# Side-chain swaps in a minibinder against a DUF2815 family protein

The target is a DUF2815 family protein from Clostridia.

Target sequence: MRTNLVIIEGAKFIYDTNFSGDPKRDRFGNDQRKANLVIPDIEQARRLIDEGYNVKLTKPKEGEEEGFIPRYYVVIKVNYDSPWPPKIYLVTEEENATLLDAESVSVIDDMWVESVNVVLNPYEGPNGKSLYVKSMEVFQKVDDDPISSKYAKNRRYDDSDEEEDIPFN

Starting binder sequence: GEFDLFDENDPELAALYAAGGAEAVLAYFLANPALAPPGLPNRPEELTPEDIERFKRWLRRQYERYQRRLAQQ

Predicted starting complex, target first:
């Protein structure tokens, strides 16, 4: 029987990502490429919980309980050590898409991501069920200042005070 | 991050590879897709000879790495 794919559209990352697999970016020192993906469709999140995936729920910080809306999120994993490696595209404002690879995918860790669309492969490994990226579109957020956004490709994508064009290198 | 297909604590897949090679392992994954490495094509009849050769090369690397891990125990 074929394994059903999990498709999550219009999603966002929460917390830091580790697409580079850098152990210094992981709380426990692991070198696995992964990210925490918010699941915008609550019914989809509940179905994933029922299917045994480790879907987590955000909690308010103390003093922020009023008006708090919890969000469901799940770890997604990336594995380039595969005969069928994932296809991860960086999509710019002009609908140009750049296919990333094992080395270039790390740029996602250092950019402001507006949203993602992802297709996930379920996997039942020795440590339980997990979700591996089959394909993903990453939509980069650029500064909406009309002057600053002209130069975004040449500077970091943040609120840098630097006089150079402000891109994330 | 390396993906380790063969498990030292559950050698059944490694034994299948040793006995029947890449074809036996591929058949096993097509019959059990949740256990296959992520990205296995959903339509097995669409596997090209190049897909199969790529899988064979990858599986051999996986097995060699597994054997090195066993030797280091």
């Amino acid at each position: 029987m074929r394994t059903n794919l999990v498709i999550i559209e219009g999603a966002k990352f929460i917390y830091d990502t580790n697409f580079s697999g850098d152990p210094k970016r992981d709380r426990f020192g692991n070198d696995q490429r992964k990210a925490n993906l918010v699941i915008p469709d609550i019914e989809q999140a509940r179905r994933l919980i029922d299917e045994g995936y480790n879907v987590k729920l955000t909690k308010p910080k103390e003093g922020e309980e009023e008006g708090f809306i919890p969000r469901y999120y799940v770890v997604i994993k990336v594995n380039y050590d595969s005969p069928w490696p994932p296809k991860i595209y960086l999509v710019t404002e002009e609908e140009n898409a750049t296919l990333l690879d094992a080395e270039s995918v790390s740029v996602i860790d250092d950019m402001w991501v507006e949203s993602v669309n992802v297709v996930l492969n379920p996997y039942e490994g020795p440590n339980g069920k997990s979700l591996y990226v089959k394909s993903m579109e990453v939509f980069q957020k650029v500064d909406d200042d009309p002057i600053s956004s002209k130069y975004a490709k040449n500077r970091r994508y943040d609120d840098s005070d630097e006089e150079e064009d402000i891109p994330f290198n | 991050g390396e993906f380790d297909l063969f498990d030292e604590n559950d050698p059944e897949l490694a034994a299948l590879y040793a006995a029947g090679g890449a074809e036996a392992v591929l058949a096993y994954f097509l019959a059990n897709p949740a256990l296959a490495p992520p990205g296995l094509p959903n339509r097995p009849e669409e596997l090209t000879p190049e897909d199969i050769e790529r899988f064979k090369r990858w599986l051999r690397r996986q097995y060699e790495r597994y054997q090195r891990r066993l030797a280091q125990q």

All structures and binding changes described here are computed predictions, not measurements.

## Mutant 1

The binder receives glycine in place of Glu2, leucine in place of Ala34, aspartate in place of Asn42 and glutamate in place of Gln62. Originally, Glu2 grazes target Asp81, Gln62 hydrogen-bonds to it, Ala34 pairs backbones with target Glu124, and Asn42 rests against target Arg2.

This mutant is predicted to be a far worse binder than the starting design. No reliable pose emerges, though repulsion between Glu62 and target Asp81 could contribute.

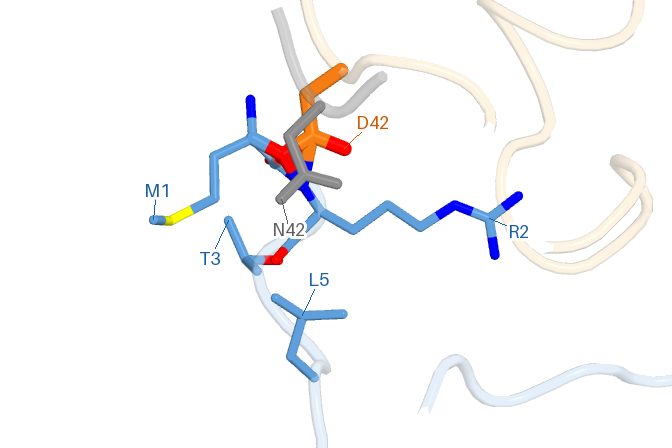
Aspartate in place of Asn42 near target Met1, Arg2 and Thr3, with the old side chain gray, the new one orange and target residues blue. Dashes in these pictures mark polar contacts in a single prediction; the text follows the consensus of the predictions, so the two can differ.

## Mutant 2

The swaps are asparagine in place of Gly1, glutamine in place of Gly39 and leucine in place of Arg43. Gly1 hydrogen-bonds to target Asp31, Gly39 skims target Trp84 and Asn121, and Arg43 lies against the like-charged target Arg2.

Built from the starting design, the mutant is modelled as the weaker binder. The pose shifts: Gln39 meets target Ser82, Leu43 meets target Trp84, and the Asp31 bonds vanish, as does binder Phe3's backbone bond to target Asp81. These losses may outweigh any relief of repulsion.

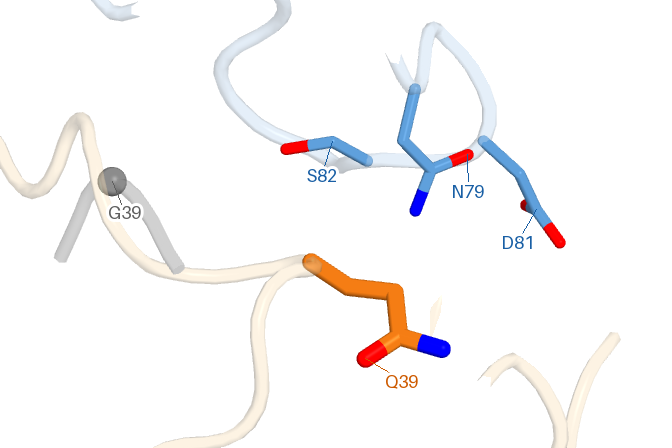
Glutamine in place of Gly39 near target Asn79, Asp81 and Ser82, with the old binder laid onto the new pose.

## Mutant 3

This mutant has arginine in place of Glu2, a loop residue at the fringe of target Asp81.

Predicted binding is up, and the mutant becomes the running best. Binder Arg2 only brushes target Asn79 and Asp81, but its neighbours gain contacts with target Asn169, Phe3 by packing and Asp4 through a backbone hydrogen bond. Reversing a negative charge near Asp81 plausibly helps this loop settle.

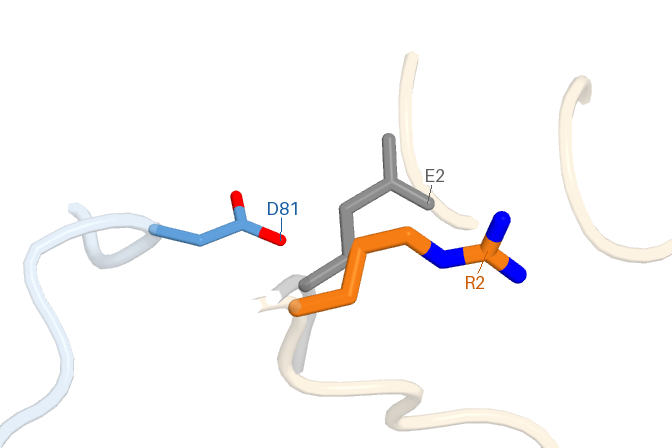
Arginine in place of Glu2, beside target Asp81.

## Mutant 4

Glutamate is put in place of Gly39, which lightly touches target Trp84 and Asn121 from the binder's central loop.

The result is a worse predicted binder than the running best. Glu39 hydrogen-bonds to target Ser82 and lies against Trp84, but binder Trp58 loses a bond to target Asp81. As with glutamine earlier, a long side chain here reaches Ser82, apparently at the expense of contacts with Asp81.

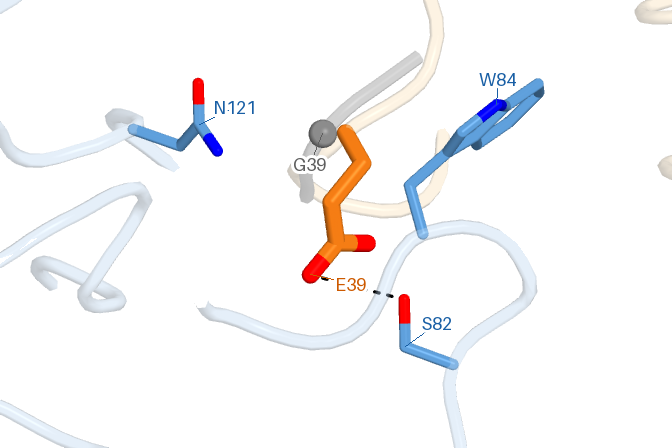
Glutamate in place of Gly39, among target Ser82, Trp84 and Asn121.

## Mutant 5

The binder takes asparagine in place of Asp4, lysine in place of Leu35 and aspartate in place of Asn42. Asp4 has a backbone hydrogen bond with target Asn169, Leu35 grazes target Tyr123 and Glu124, and Asn42 grazes target Arg2.

Derived from the running best, this mutant is computed to be much the weaker binder. Asp42 meets target Arg2 and Lys35 stays peripheral, while Asn4 disengages. Binder Phe3 loses contacts with target Asn79, Asp81 and Tyr132, which probably underlies the decline.

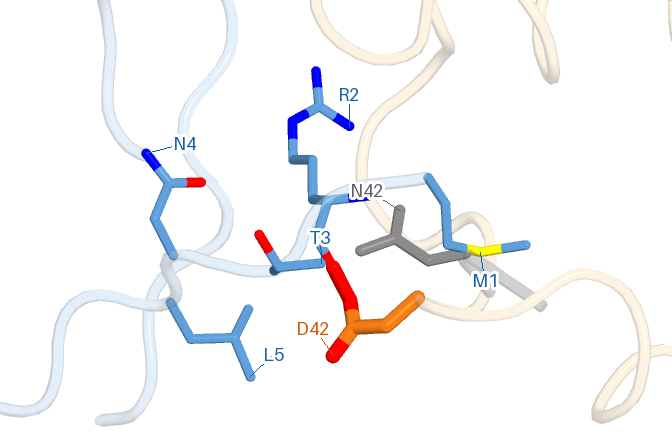
Aspartate in place of Asn42, alongside target Met1 through Leu5.

## Mutant 6

The swap is tyrosine in place of Trp58, in the third helix. The tryptophan hydrogen-bonds to target Asp81, including its backbone, and covers target Ser82 and Pro83.

Modelled binding is sharply down. Tyr58 keeps the packing but not the hydrogen bonds, suggesting that an aromatic ring is insufficient without a donor positioned like the indole NH.

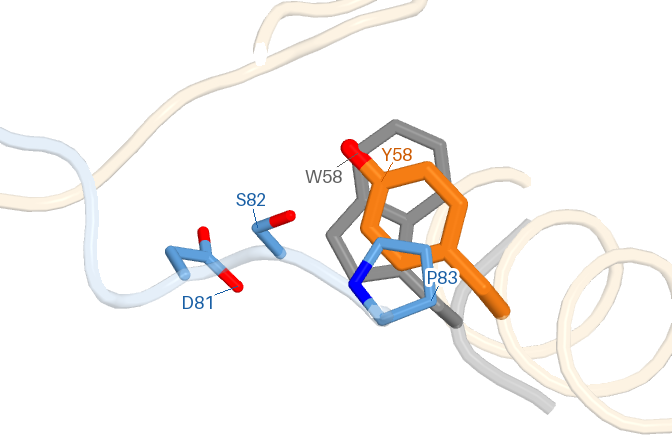
Tyrosine in place of Trp58, by target Asp81, Ser82 and Pro83.

## Mutant 7

Threonine stands in place of Pro38, a central-loop residue nestled against target Asn121, Tyr123 and Tyr132.

This mutant is expected to be a far worse binder than the running best, and its placement is uncertain. Proline likely both stiffens the loop and offers the tyrosines a nonpolar ring, roles that threonine fills poorly.

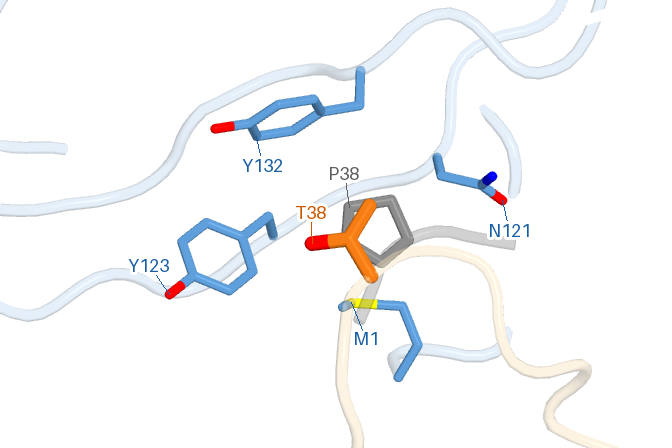
Threonine in place of Pro38, with target Asn121, Tyr123 and Tyr132.

## Mutant 8

This mutant carries methionine in place of Leu35 and leucine in place of each of Pro37, Pro41 and Arg54. Leu35 skims target Tyr123 and Glu124, Pro37 brushes target Trp84, and Pro41 presses against it. Arg54, in the third helix, hydrogen-bonds to the backbone of target Pro83.

Made from the running best, it is by far the weaker binder in the prediction. No dependable pose is found; a looser loop and the missing arginine donor are both possible causes.

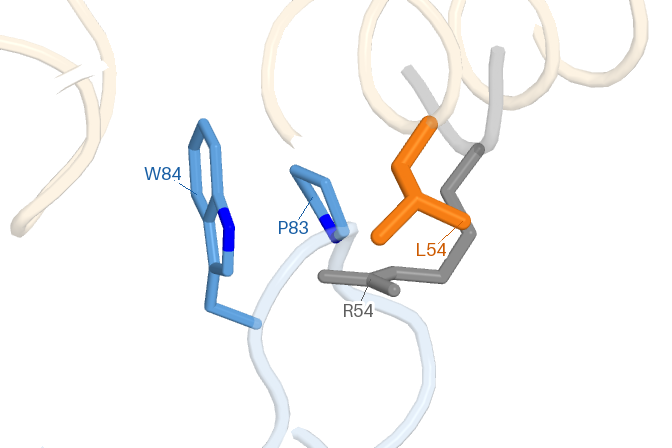
Leucine in place of Arg54, near target Pro83 and Trp84.

## Mutant 9

Asparagine goes in place of both Asp4 and Ala34, with aspartate in place of Asn42. Asp4 and Ala34 make backbone hydrogen bonds with target Asn169 and Glu124, respectively, while Asn42 just reaches target Arg2.

Predicted binding is steeply down. With no trustworthy pose, contacts cannot explain the drop.

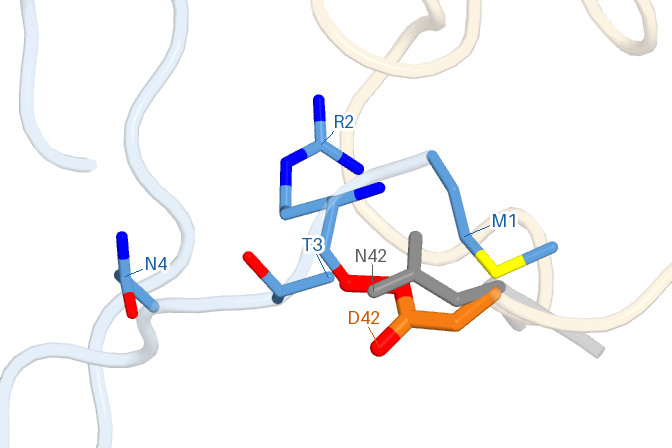
Aspartate in place of Asn42, near target Met1 through Asn4.

## Mutant 10

The central loop receives asparagine in place of Ala34, lysine in place of Leu35, isoleucine in place of Leu40 and aspartate in place of Asn42. Ala34 pairs backbones with target Glu124, Leu35 grazes it, Leu40 leans on target Trp84, and Asn42 skims target Arg2.

The mutant is a better predicted binder than the running best, and all four swaps carry forward. Asn34 retains the backbone bond and adds packing against target Glu124, with which Lys35 forms a salt bridge. Ile40 stays against Trp84, and Asp42 sits loosely near target Arg2 and Lys134. Charge complementarity may help, but three of these swaps also appeared in much poorer mutants, so context seems to matter.

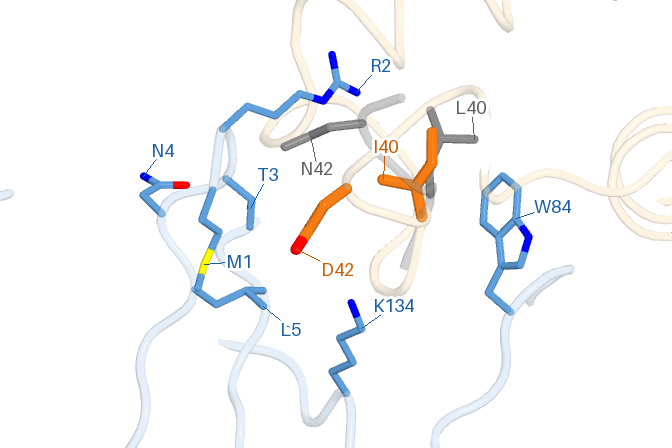
Aspartate in place of Asn42 and isoleucine in place of Leu40, with target Arg2, Trp84 and Lys134.

## Mutant 11

The swaps are alanine in place of Asn34, leucine in place of Lys35 and alanine in place of Leu59. Asn34 and Lys35 engage target Glu124, whereas Leu59, in the third helix, has no persistent target contact.

Built from the running best, this mutant is modelled as the weaker binder. Ala34 only grazes Glu124, and Leu35 loses touch with it. This supports a role for the Glu124 contacts, although Ala59, still away from the target, might also weaken the binder's own packing.

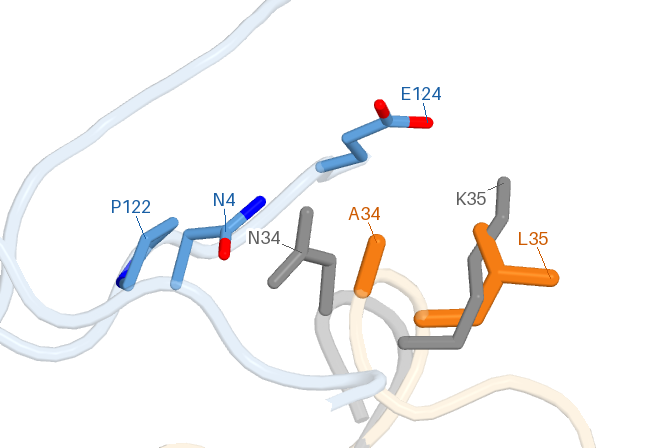
Alanine in place of Asn34 and leucine in place of Lys35, near target Pro122 and Glu124.

## Mutant 12

The only swap is asparagine in place of Asp4, which has a backbone hydrogen bond with target Asn169.

Computed binding is far down. Asn4 lets go of the target, binder Phe3 loses its hold on target Asp81, and binder Gly39 loses a backbone bond to target Asn121. In this background, even a similarly sized side chain seems able to unsettle the N-terminal loop.

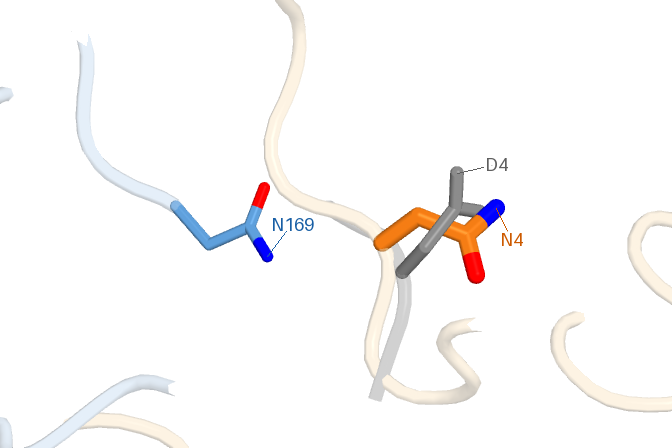
Asparagine in place of Asp4, beside target Asn169.

## Mutant 13

Asparagine in place of Asp4 is joined by serine in place of Asp7 and glutamate in place of Gly20. Asp4 bonds to target Asn169, Asp7 rests on target Pro126, and Gly20, in the first helix, makes no lasting target contact.

The mutant is predicted to be about as good a binder as the running best, which stays unchanged. Asn4 now keeps the backbone bond, Ser7 remains on Pro126, and Glu20 stays off the interface. The added swaps appear to offset the cost of Asn4, with nearby Ser7 the likelier cause.

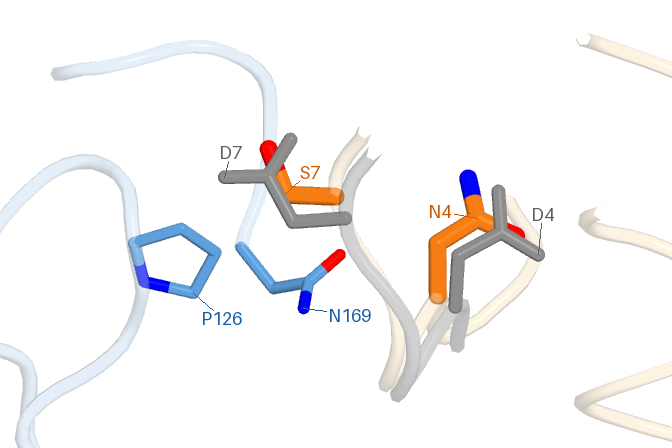
Asparagine in place of Asp4 and serine in place of Asp7, with target Pro126 and Asn169.

## Mutant 14

Asparagine in place of Asp4 and serine in place of Asp7 now accompany tyrosine in place of Leu30. The aspartates contact target Asn169 and Pro126, while Leu30, in the second helix, has no stable partner on the target.

Made from the running best, this mutant is the stronger predicted binder and replaces it. Asn4 and Ser7 preserve the loop's contacts at those positions, Tyr30 reaches target Met1, and binder Asp51 gains a hydrogen bond to target Trp84. The longer aromatic side chain may extend the interface, although it is not tested alone.

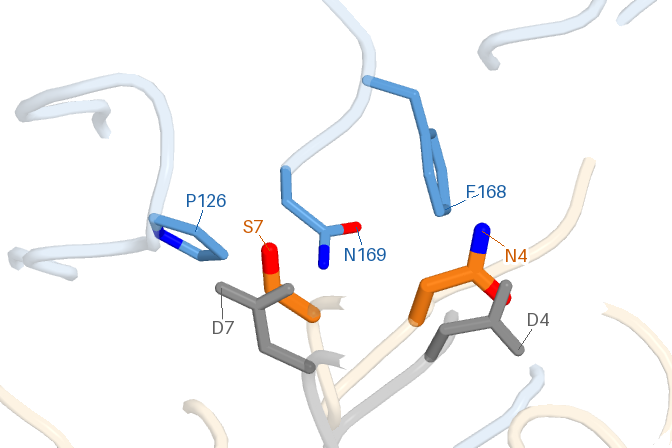
Asparagine in place of Asp4 and serine in place of Asp7, near target Pro126, Phe168 and Asn169.

## Mutant 15

Aspartate returns in place of Asn4, which has a backbone hydrogen bond with target Asn169.

Predicted binding is essentially flat, and the running best keeps Asn4. Aspartate makes the same bond. With Ser7 and Tyr30 present, either side chain appears acceptable, so Asn4 is unlikely to explain the preceding gain.

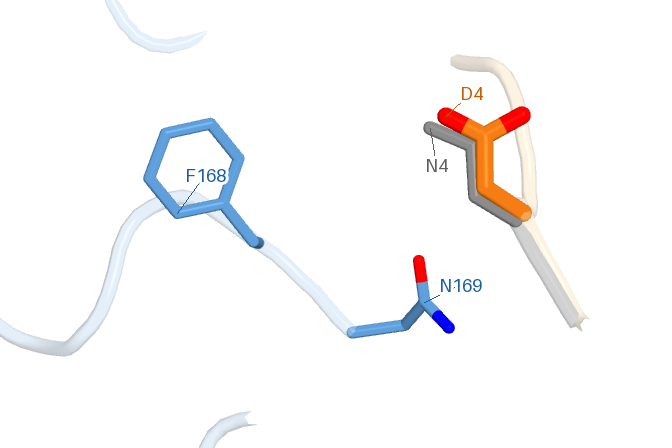
Aspartate in place of Asn4, beside target Phe168 and Asn169.

## Final design and target preferences

The overall best is mutant 14, predicted to bind far better than the starting design and with a confidently modelled interface. It carries Arg2, Asn4, Ser7, Tyr30, Asn34, Lys35, Ile40 and Asp42.

Final binder sequence: GRFNLFSENDPELAALYAAGGAEAVLAYFYANPNKAPPGIPDRPEELTPEDIERFKRWLRRQYERYQRRLAQQ

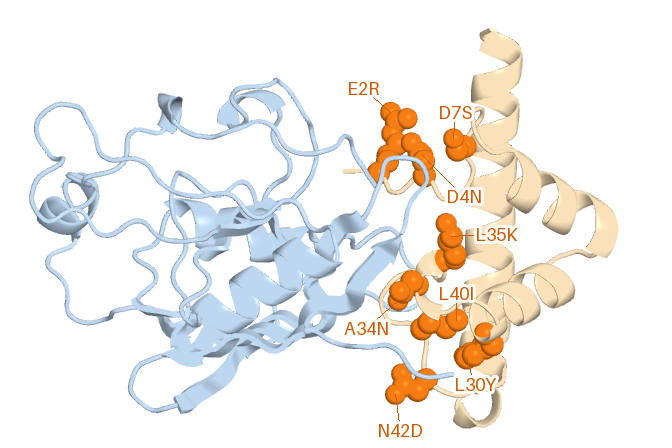
The final complex, with the target pale blue, the binder pale orange and side chains that differ from the start as orange spheres.

The predictions favor nonpolar rings against target Tyr123 and Tyr132, supplied by binder Phe3 and Pro38, and a hydrophobic cradle of binder Pro37, Ile40, Pro41 and Phe55 around target Trp84. The binder's third helix provides hydrogen-bond donors and positive charge: Trp58, Gln62 and Arg65 for target Asp81, and Arg54 for the backbone of target Pro83.

At the edges, they favor arginine over glutamate at binder position 2 and a position 4 that keeps its backbone bond with target Asn169. Binder Asn34 and Lys35 at target Glu124, and Tyr30 at target Met1, are favored as parts of combinations.

The predictions argue against threonine in place of Pro38, tyrosine in place of Trp58, long polar side chains in place of Gly39, and asparagine in place of Asp4 while binder Asp7 remains.